# An antibody Fv against the surface loops of reactive intermediate/imine deaminase

The binder covers a surface of reactive intermediate/imine deaminase made mostly of loops: a tyrosine-bearing stretch near the N-terminus, an acidic loop leading into a helix, and a nonpolar patch near the C-terminus. Every structure and binding outcome here is predicted, and none is measured.

Target sequence: MDKQGIELPGAAKYGPYSAGVQSNGMFWLSGQIAVEFDDVKSQTQGALDKIDSLLKAANLSRDNICFAQILLADIDDFASMNEVYGSWIDSAEIKPARAAFAAAALPAGALVEIVVQGTR

Starting Fv: VH: EVQLVQSGAEVKKPGSSVKVSCKASGGLFSFDIFSWVRQAPGQGLEWMGGILPIKDLTNYAQKFQGRVTITADESTSTAYMELSSLRSEDTAVYYCARYYKTSRGEVMVSWGQGTLVTVSS VL: NFMLTQPHSVSESPGKTVTISCTRSSGDIGRYAVYWYQQRPGSAPTTVIYRGTKRASGVPDRFSGSIDSSSNSASLTISGLKTEDEADYYCQSGGDEPLGVVFGGGTKLTVL

Computed backbone of the complex, before any changes:
Amino acid sequence: MDKQGIELPGAAKYGPYSAGVQSNGMFWLSGQIAVEFDDVKSQTQGALDKIDSLLKAANLSRDNICFAQILLADIDDFASMNEVYGSWIDSAEIKPARAAFAAAALPAGALVEIVVQGTR
Amino acid sequence: EVQLVQSGAEVKKPGSSVKVSCKASGGLFSFDIFSWVRQAPGQGLEWMGGILPIKDLTNYAQKFQGRVTITADESTSTAYMELSSLRSEDTAVYYCARYYKTSRGEVMVSWGQGTLVTVSS
Amino acid sequence: NFMLTQPHSVSESPGKTVTISCTRSSGDIGRYAVYWYQQRPGSAPTTVIYRGTKRASGVPDRFSGSIDSSSNSASLTISGLKTEDEADYYCQSGGDEPLGVVFGGGTKLTVL
């Protein structure tokens, strides 16, 4: 079974890695950030919206996510992030396994970055 | 403390290309967004496109699709903007702008000094 | 797609207060990181306000930024106006596309 890329529609280009990859019924999405927004709640929602778009491009949904990693610039933002994430994943039949932790640095000064992977 | 130094002014003929460099110092080059913004004489600021090197993510304003290429060289901490098929309307000052995280966690913007590109026959 | 609308020009006397508006055509401006830039003739822009309300290092406290959700606008206010404040002022907000940035049309401030 050949490995296939997952691409967001639009003009954005990706360099030495893919926005997402799928193979043998599994998928991996590159970490999503949304620094166009100001606070951690808005950035969390923006990152999740981008994940939804990538999933849709691959004919997948939140129900297909098995594991989520949530990277925070400041662990004190956990409750705010979790409020948005919780509302977003509430529609899933079985909620993904999850790790959430603070990183030393995130790209572009992001307050949150979200990485998901799963299976069909 | 971040600094941006751009390449010098250029005079170009219509139909040619120009490549402007933006050398960055300070901060984490690969983690920052570099935007290219131009300003025609007497006009406002116009976003052309940008790059986030750590993700090798680029995007371009629709107006410049097909004519602009933005790249980054991590080994020299330098961003580049190349504009092809130049016209007289491309006469402008070209700026790079760096969106970087301060020590207090806020995303700030620093500007290069600008590069005048004159397109004339 | 959205636009940021600024008045083309404003003028006021030294010592007075001026406010420059920046109205976003769609999307709640309060959700986005908003910046204000000052550009003197022949010079590169410099950041005056970041995150809508915060002064950049070295900017006098007579400069202030604010957000008004009801009019979906950002404002730059300069009190105690000085002749050195004469410049073009641009607002900027993040777009909905990756890396996308939108600038307002710019406002020429004249101090008479």

Numbering is sequential along each chain. Binder residues are labelled heavy or light, and unlabelled residues belong to the target. Initially, the heavy chain covers Ala105–Gly109 and much of Ala12–Tyr17, while the light chain lies mainly against Phe37 and Asp38. Each mutant is built on and compared with the current lead, beginning with the starting Fv.

## CDR-L1 and the acidic loop

For the light R31G/Y32V mutant, the predicted strength of binding shrinks sharply. In the lead, light Arg31 and light Tyr32 both rest against Phe37, and the arginine hydrogen-bonds to Ser42 and, through its backbone, to Asp38. The mutant cannot be placed reliably on the target. Smaller side chains probably leave Phe37 poorly covered, though the two effects cannot be separated.

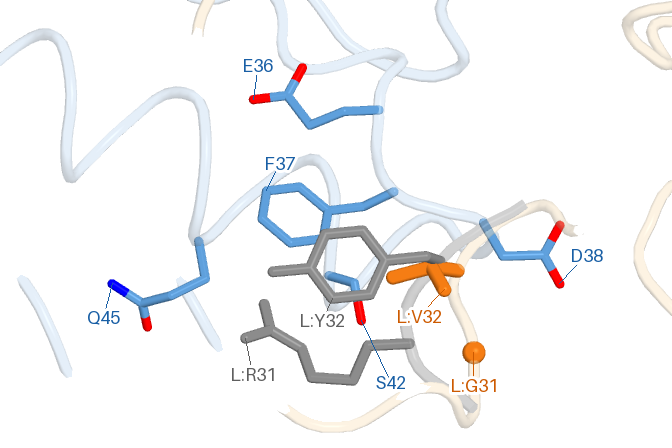
Light R31G/Y32V is laid onto the earlier design's pose near Phe37, Asp38 and Ser42, with old side chains gray, new ones orange and target residues blue. Here and below, any dashes link polar atoms that lie close in one sampled model; some don't hold up in repeat predictions, and the text doesn't count them.

Looking at light A33K, the computed binding verdict is favorable. Light Ala33 only grazes Glu36, Phe37 and Asp38. The lysine hydrogen-bonds to the backbone of Val35 and Phe37, pairs its own backbone with that of Glu36, and lies against Asp38. A long, positively charged donor plausibly suits this acidic loop and its carbonyls. The mutant becomes the current lead.

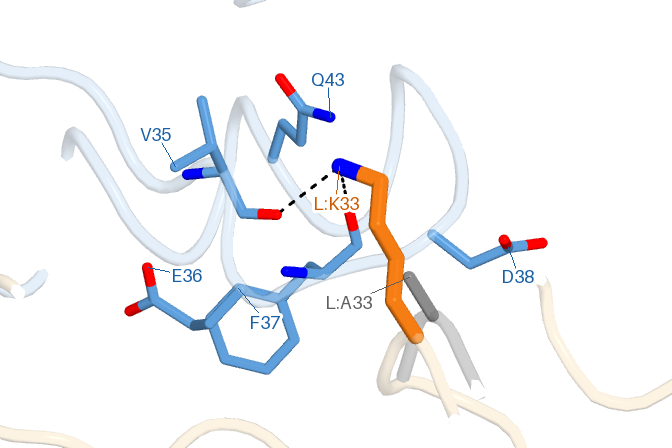
Light A33K is shown with Val35, Glu36, Phe37 and Asp38.

By the model's reckoning, heavy K101R with light K33A is a weaker binder than the current lead. Heavy residue 101 contacts Gly109 as either lysine or arginine. Light Ala33 keeps the backbone bond to Glu36 but gives up the bonds to Val35 and Phe37 and the Asp38 contact. That loss is the likelier cause, despite new contacts elsewhere with Tyr14 and the Asp38 backbone.

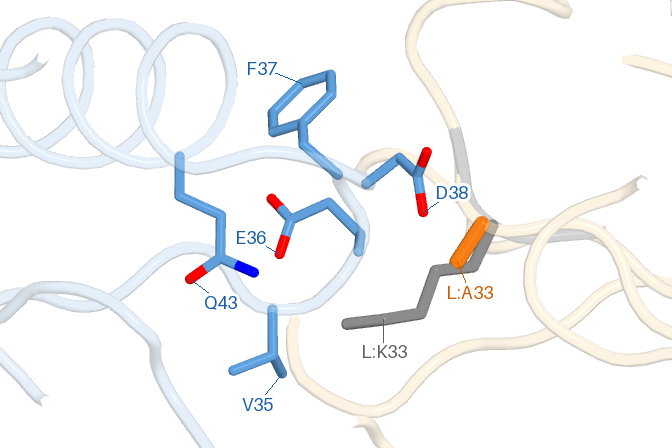
Light K33A is shown beside Val35–Asp38 and Gln43.

## The N-terminal loop and the Pro107–Leu111 segment

Against the current lead, heavy K55L with light G94P wins on predicted affinity. In CDR-H2, leucine gives up the lysine's salt bridge to Glu113, hydrogen bond to Gly31 and packing against Tyr17. It retains the Pro107 contact and a backbone hydrogen bond to Tyr17, and adds a backbone bond to Gly15. Nearby, heavy Asn59 gains a bond to the Ala12 backbone.

In CDR-L3, proline settles against Glu36, which glycine hardly reaches, and may also stiffen the loop. Neither substitution can be credited alone, and both are carried forward.

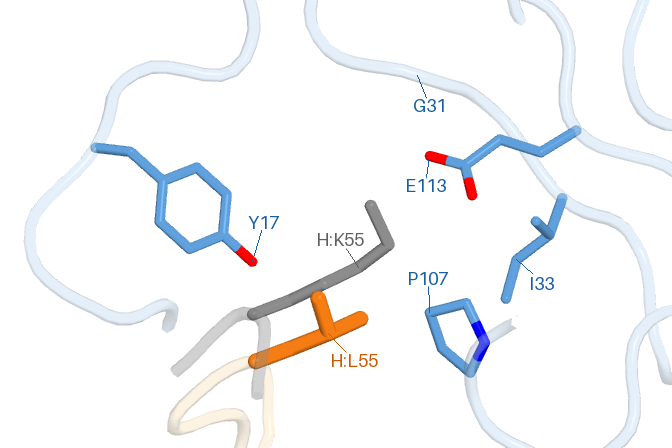
Heavy K55L is shown with Tyr17, Gly31, Pro107 and Glu113.

For heavy N59L with light G95L, the modelled strength of binding falls. Heavy Leu59 still touches Ala12 but lacks the amide that bonds to its backbone, while light Leu95 makes as little contact with Glu36 as glycine does. Packing elsewhere is both gained and lost, so the missing hydrogen bond is only one possible cause.

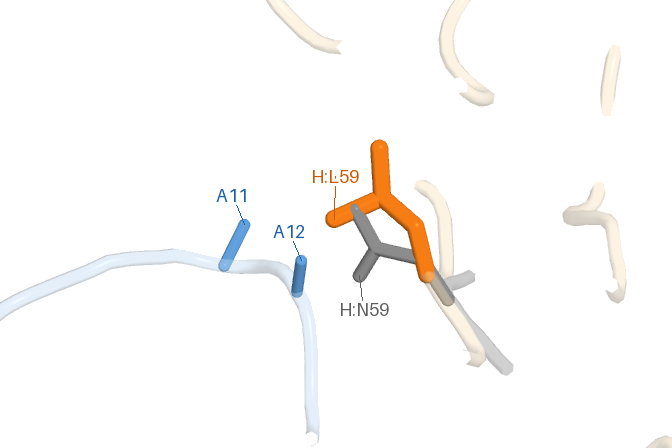
Heavy N59L is shown next to Ala11 and Ala12.

For heavy V107Y, the predicted verdict is unfavorable. Valine at this CDR-H3 position sits against Gly109. Tyrosine keeps that contact, hydrogen-bonds to the Gly109 backbone and reaches Leu111. These added contacts do not explain the decline.

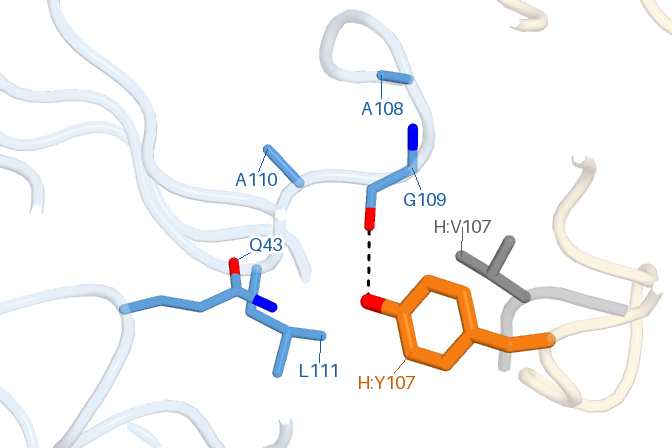
Heavy V107Y is shown with Ala108–Leu111 and Gln43.

## The light-chain loops

By the model's reckoning, light R31I binds more weakly than the current lead. Isoleucine preserves the Phe37 contact and the backbone bond to Asp38 but cannot hydrogen-bond to Ser42. Light Asp96 also comes close to the like-charged Glu36, and heavy Lys101 leaves Gly109. The arginine's polar tip appears to supply something that nonpolar packing does not.

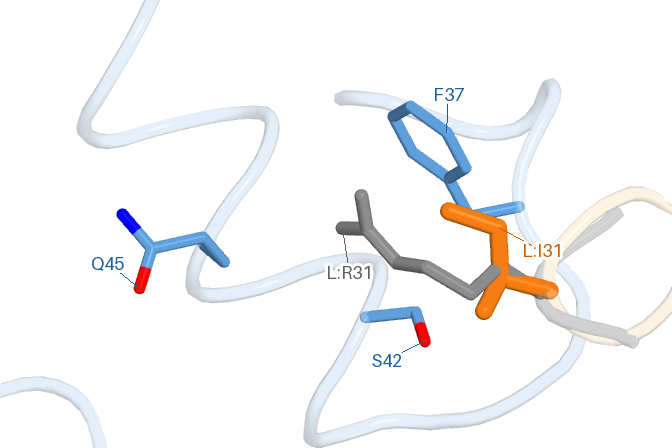
Light R31I is shown with Phe37, Ser42 and Gln45.

Against the current lead, light G100A ties on computed affinity. Neither residue makes lasting contact with the target, so the added methyl group seems simply to be tolerated in CDR-L3. The lead keeps its glycine.

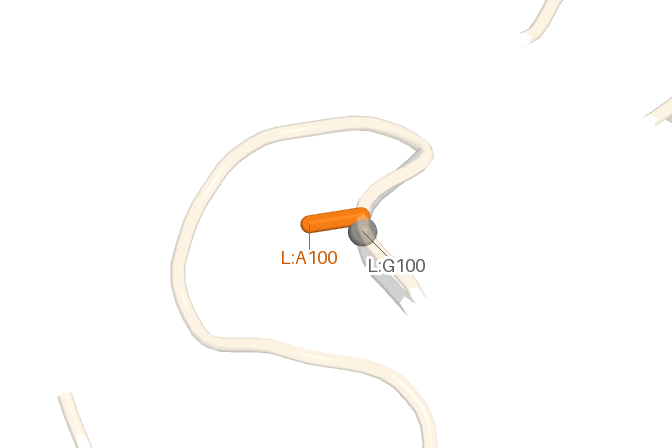
Light G100A is shown with no target residue close enough to draw.

For light Y32N/R51F, the expected strength of binding drops steeply. In the lead, light Tyr32 lies against Glu36 and Phe37, and light Arg51 in CDR-L2 forms a salt bridge with Asp38. No dependable bound arrangement emerges for the mutant. Asparagine offers less packing surface and phenylalanine has no charge, so either substitution could loosen the hold on this loop.

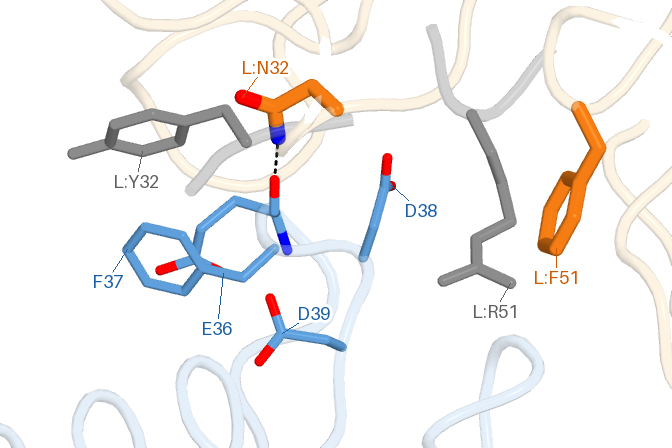
Light Y32N/R51F is shown beside Glu36–Asp39.

## The nonpolar patch and the rim of the acidic loop

Looking at heavy F31Y with light K33S, the predicted verdict is strongly unfavorable. In CDR-H1, tyrosine reproduces the phenylalanine's contacts with Ala105 and Leu106 and its backbone bond to Ala108. Light Ser33 hydrogen-bonds to Asp38 but loses the bonds to Val35 and Glu36 and the packing along Phe37 and Asp38. The short serine is the likelier culprit, although a cost from the tyrosine hydroxyl cannot be excluded.

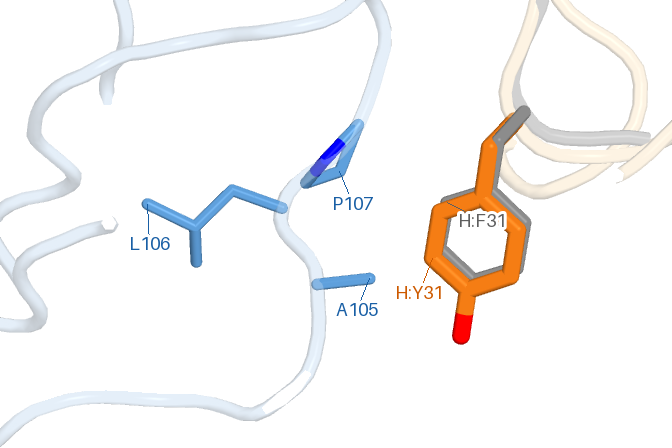
Heavy F31Y is shown with Ala105, Leu106 and Pro107.

The model makes light R31W/Y32V a far weaker binder than the current lead. The original pair engages Glu36, Phe37, Asp38 and Ser42, whereas the mutant's placement is uncertain. Light Y32V thus fares badly beside either tryptophan or glycine, which suggests that neighboring bulk cannot stand in for the original pair.

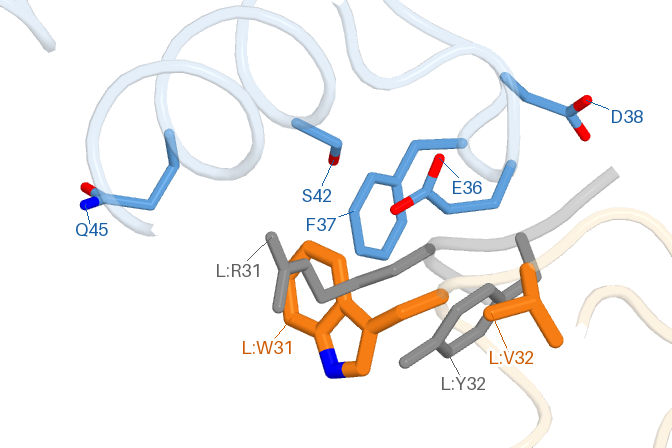
Light R31W/Y32V is shown with Glu36–Asp38 and Ser42.

Against the current lead, heavy F31W ties on predicted affinity. Tryptophan keeps the contacts with Ala105, Leu106 and Ala108 and extends to Pro107. This nonpolar patch apparently has room for a larger ring without rewarding it, and phenylalanine stays.

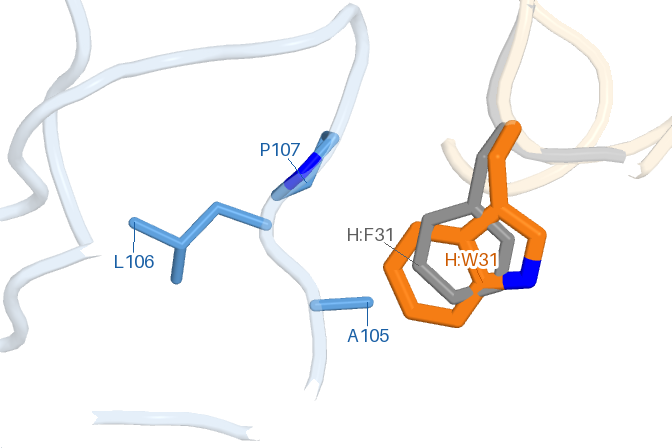
Heavy F31W is shown against Ala105–Pro107.

For light K33I, the computed strength of binding shrinks greatly. Isoleucine keeps the backbone bond to Glu36 and still contacts Phe37 and Asp38, but the bond to Val35 disappears and light Arg51 loses its packing against Asp38. This single substitution isolates the lysine's importance. Its charged amine probably matters, and a branched side chain may also fit less well.

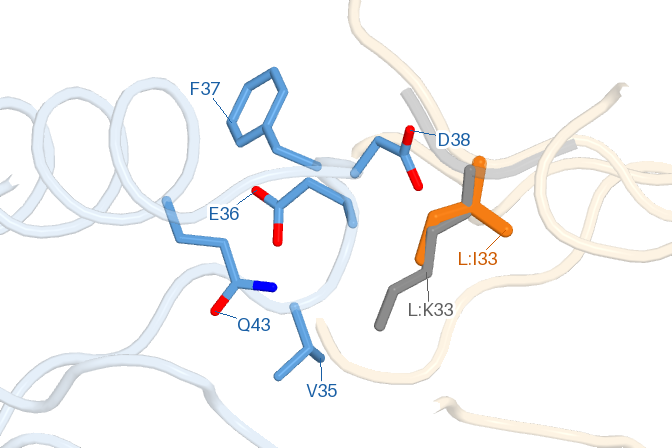
Light K33I is shown with Val35–Asp38 and Gln43.

## CDR-H2, CDR-L1 and the CDR3 loops

Looking at heavy L57A with light Y32S, the modelled verdict is strongly unfavorable. The substitutions shorten side chains that cover Tyr14 on one loop and Glu36 and Phe37 on another, and the mutant has no trustworthy docked position. The same happens in every mutant that replaces light Tyr32, which implicates its ring, although it is never changed alone.

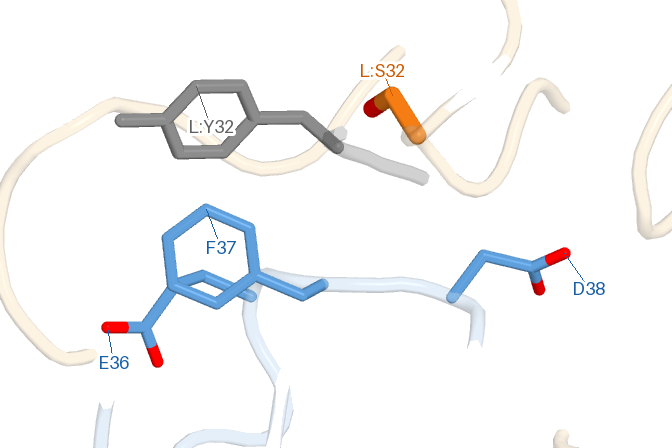
Light Y32S is shown with Glu36, Phe37 and Asp38.

By the model's reckoning, light P94K binds far more weakly than the current lead. Lysine still contacts Glu36 but forms no salt bridge with it. Elsewhere, light Arg51 loses packing against Asp38, while heavy Leu55 gains it against Tyr17. These modest shifts hardly explain so large a decline, and proline may matter chiefly by shaping CDR-L3.

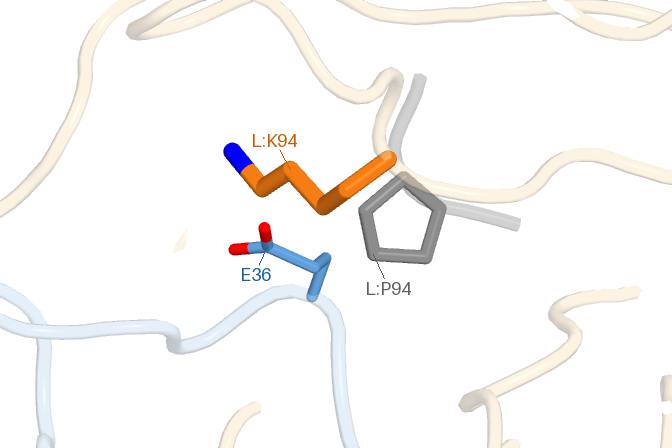
Light P94K is shown beside Glu36.

Against the current lead, heavy D56S with light R31N loses heavily on predicted affinity. Both positions keep their backbone bonds, to Gly15 and Asp38 respectively. However, heavy Ser56 no longer touches Pro16, and light Asn31, though still against Phe37, loses the bond to Ser42. Shorter reach may be costly at either site, and the Ser42 loss echoes light R31I.

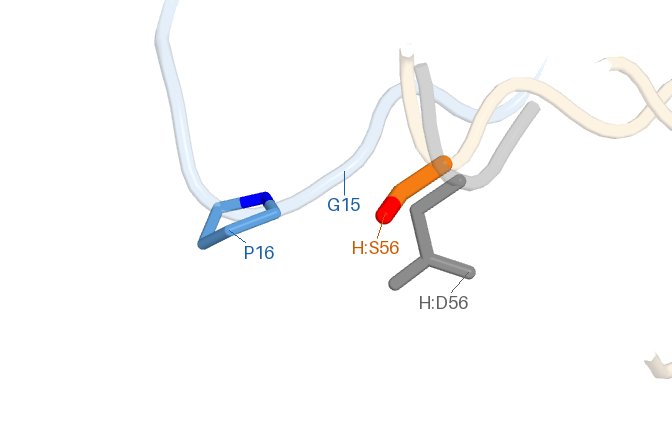
Heavy D56S is shown with Gly15 and Pro16.

For heavy S103E with light V34L, the predicted strength of binding grows. Neither position contacts the target consistently before or after, and light Lys33 loses its packing against Phe37, so the contacts do not explain the gain. An indirect effect on CDR-H3 or CDR-L1 is possible. Both substitutions enter the lead.

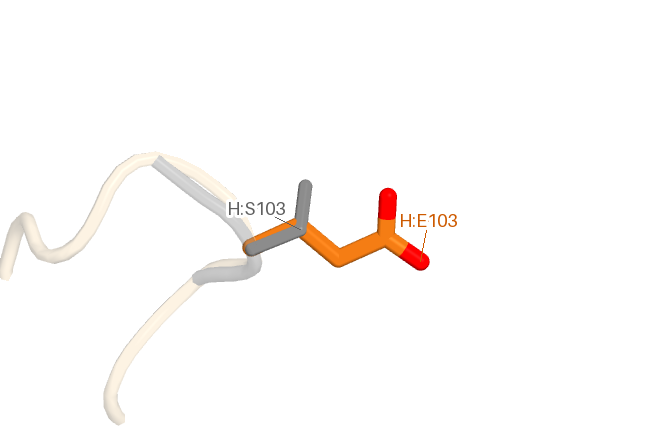
Heavy S103E is shown with no target residue near enough to draw.

## The whole interface

The best design combines heavy K55L/S103E with light A33K/V34L/G94P. It is predicted to bind far better than the starting Fv, and its interface is modelled with confidence.

Final Fv: VH: EVQLVQSGAEVKKPGSSVKVSCKASGGLFSFDIFSWVRQAPGQGLEWMGGILPILDLTNYAQKFQGRVTITADESTSTAYMELSSLRSEDTAVYYCARYYKTERGEVMVSWGQGTLVTVSS VL: NFMLTQPHSVSESPGKTVTISCTRSSGDIGRYKLYWYQQRPGSAPTTVIYRGTKRASGVPDRFSGSIDSSSNSASLTISGLKTEDEADYYCQSPGDEPLGVVFGGGTKLTVL

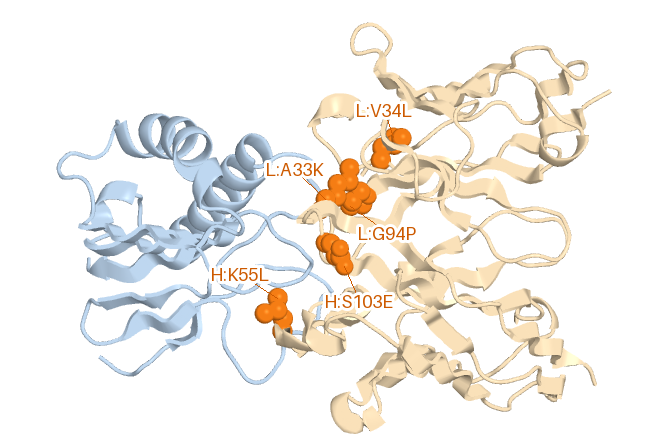
The final complex is shown with the target pale blue, the binder pale orange and the side chains that differ from the start as orange spheres.

At the acidic loop, the predictions favor long, basic side chains around an aromatic ring: light Lys33 bonding to the target backbone, light Arg31 reaching Ser42, light Arg51 pairing with Asp38, and light Tyr32 covering Glu36 and Phe37. Single substitutions support light Lys33 and light Arg31, while the other two rest on paired changes. Positive charge does not help everywhere, since light position 94 strongly prefers proline to lysine.

On the heavy-chain side, the predictions favor phenylalanine or tryptophan at heavy position 31 over Ala105 and Leu106, and valine rather than tyrosine at heavy position 107 beside Gly109. Heavy residues 55–59 follow the N-terminal loop through packing and backbone hydrogen bonds, and are best kept as in the final design, as are heavy Glu103 and light Leu34. The changes to avoid are those that shorten or neutralize the side chains facing the acidic loop, and added bulk should not be assumed to help merely because it adds contacts.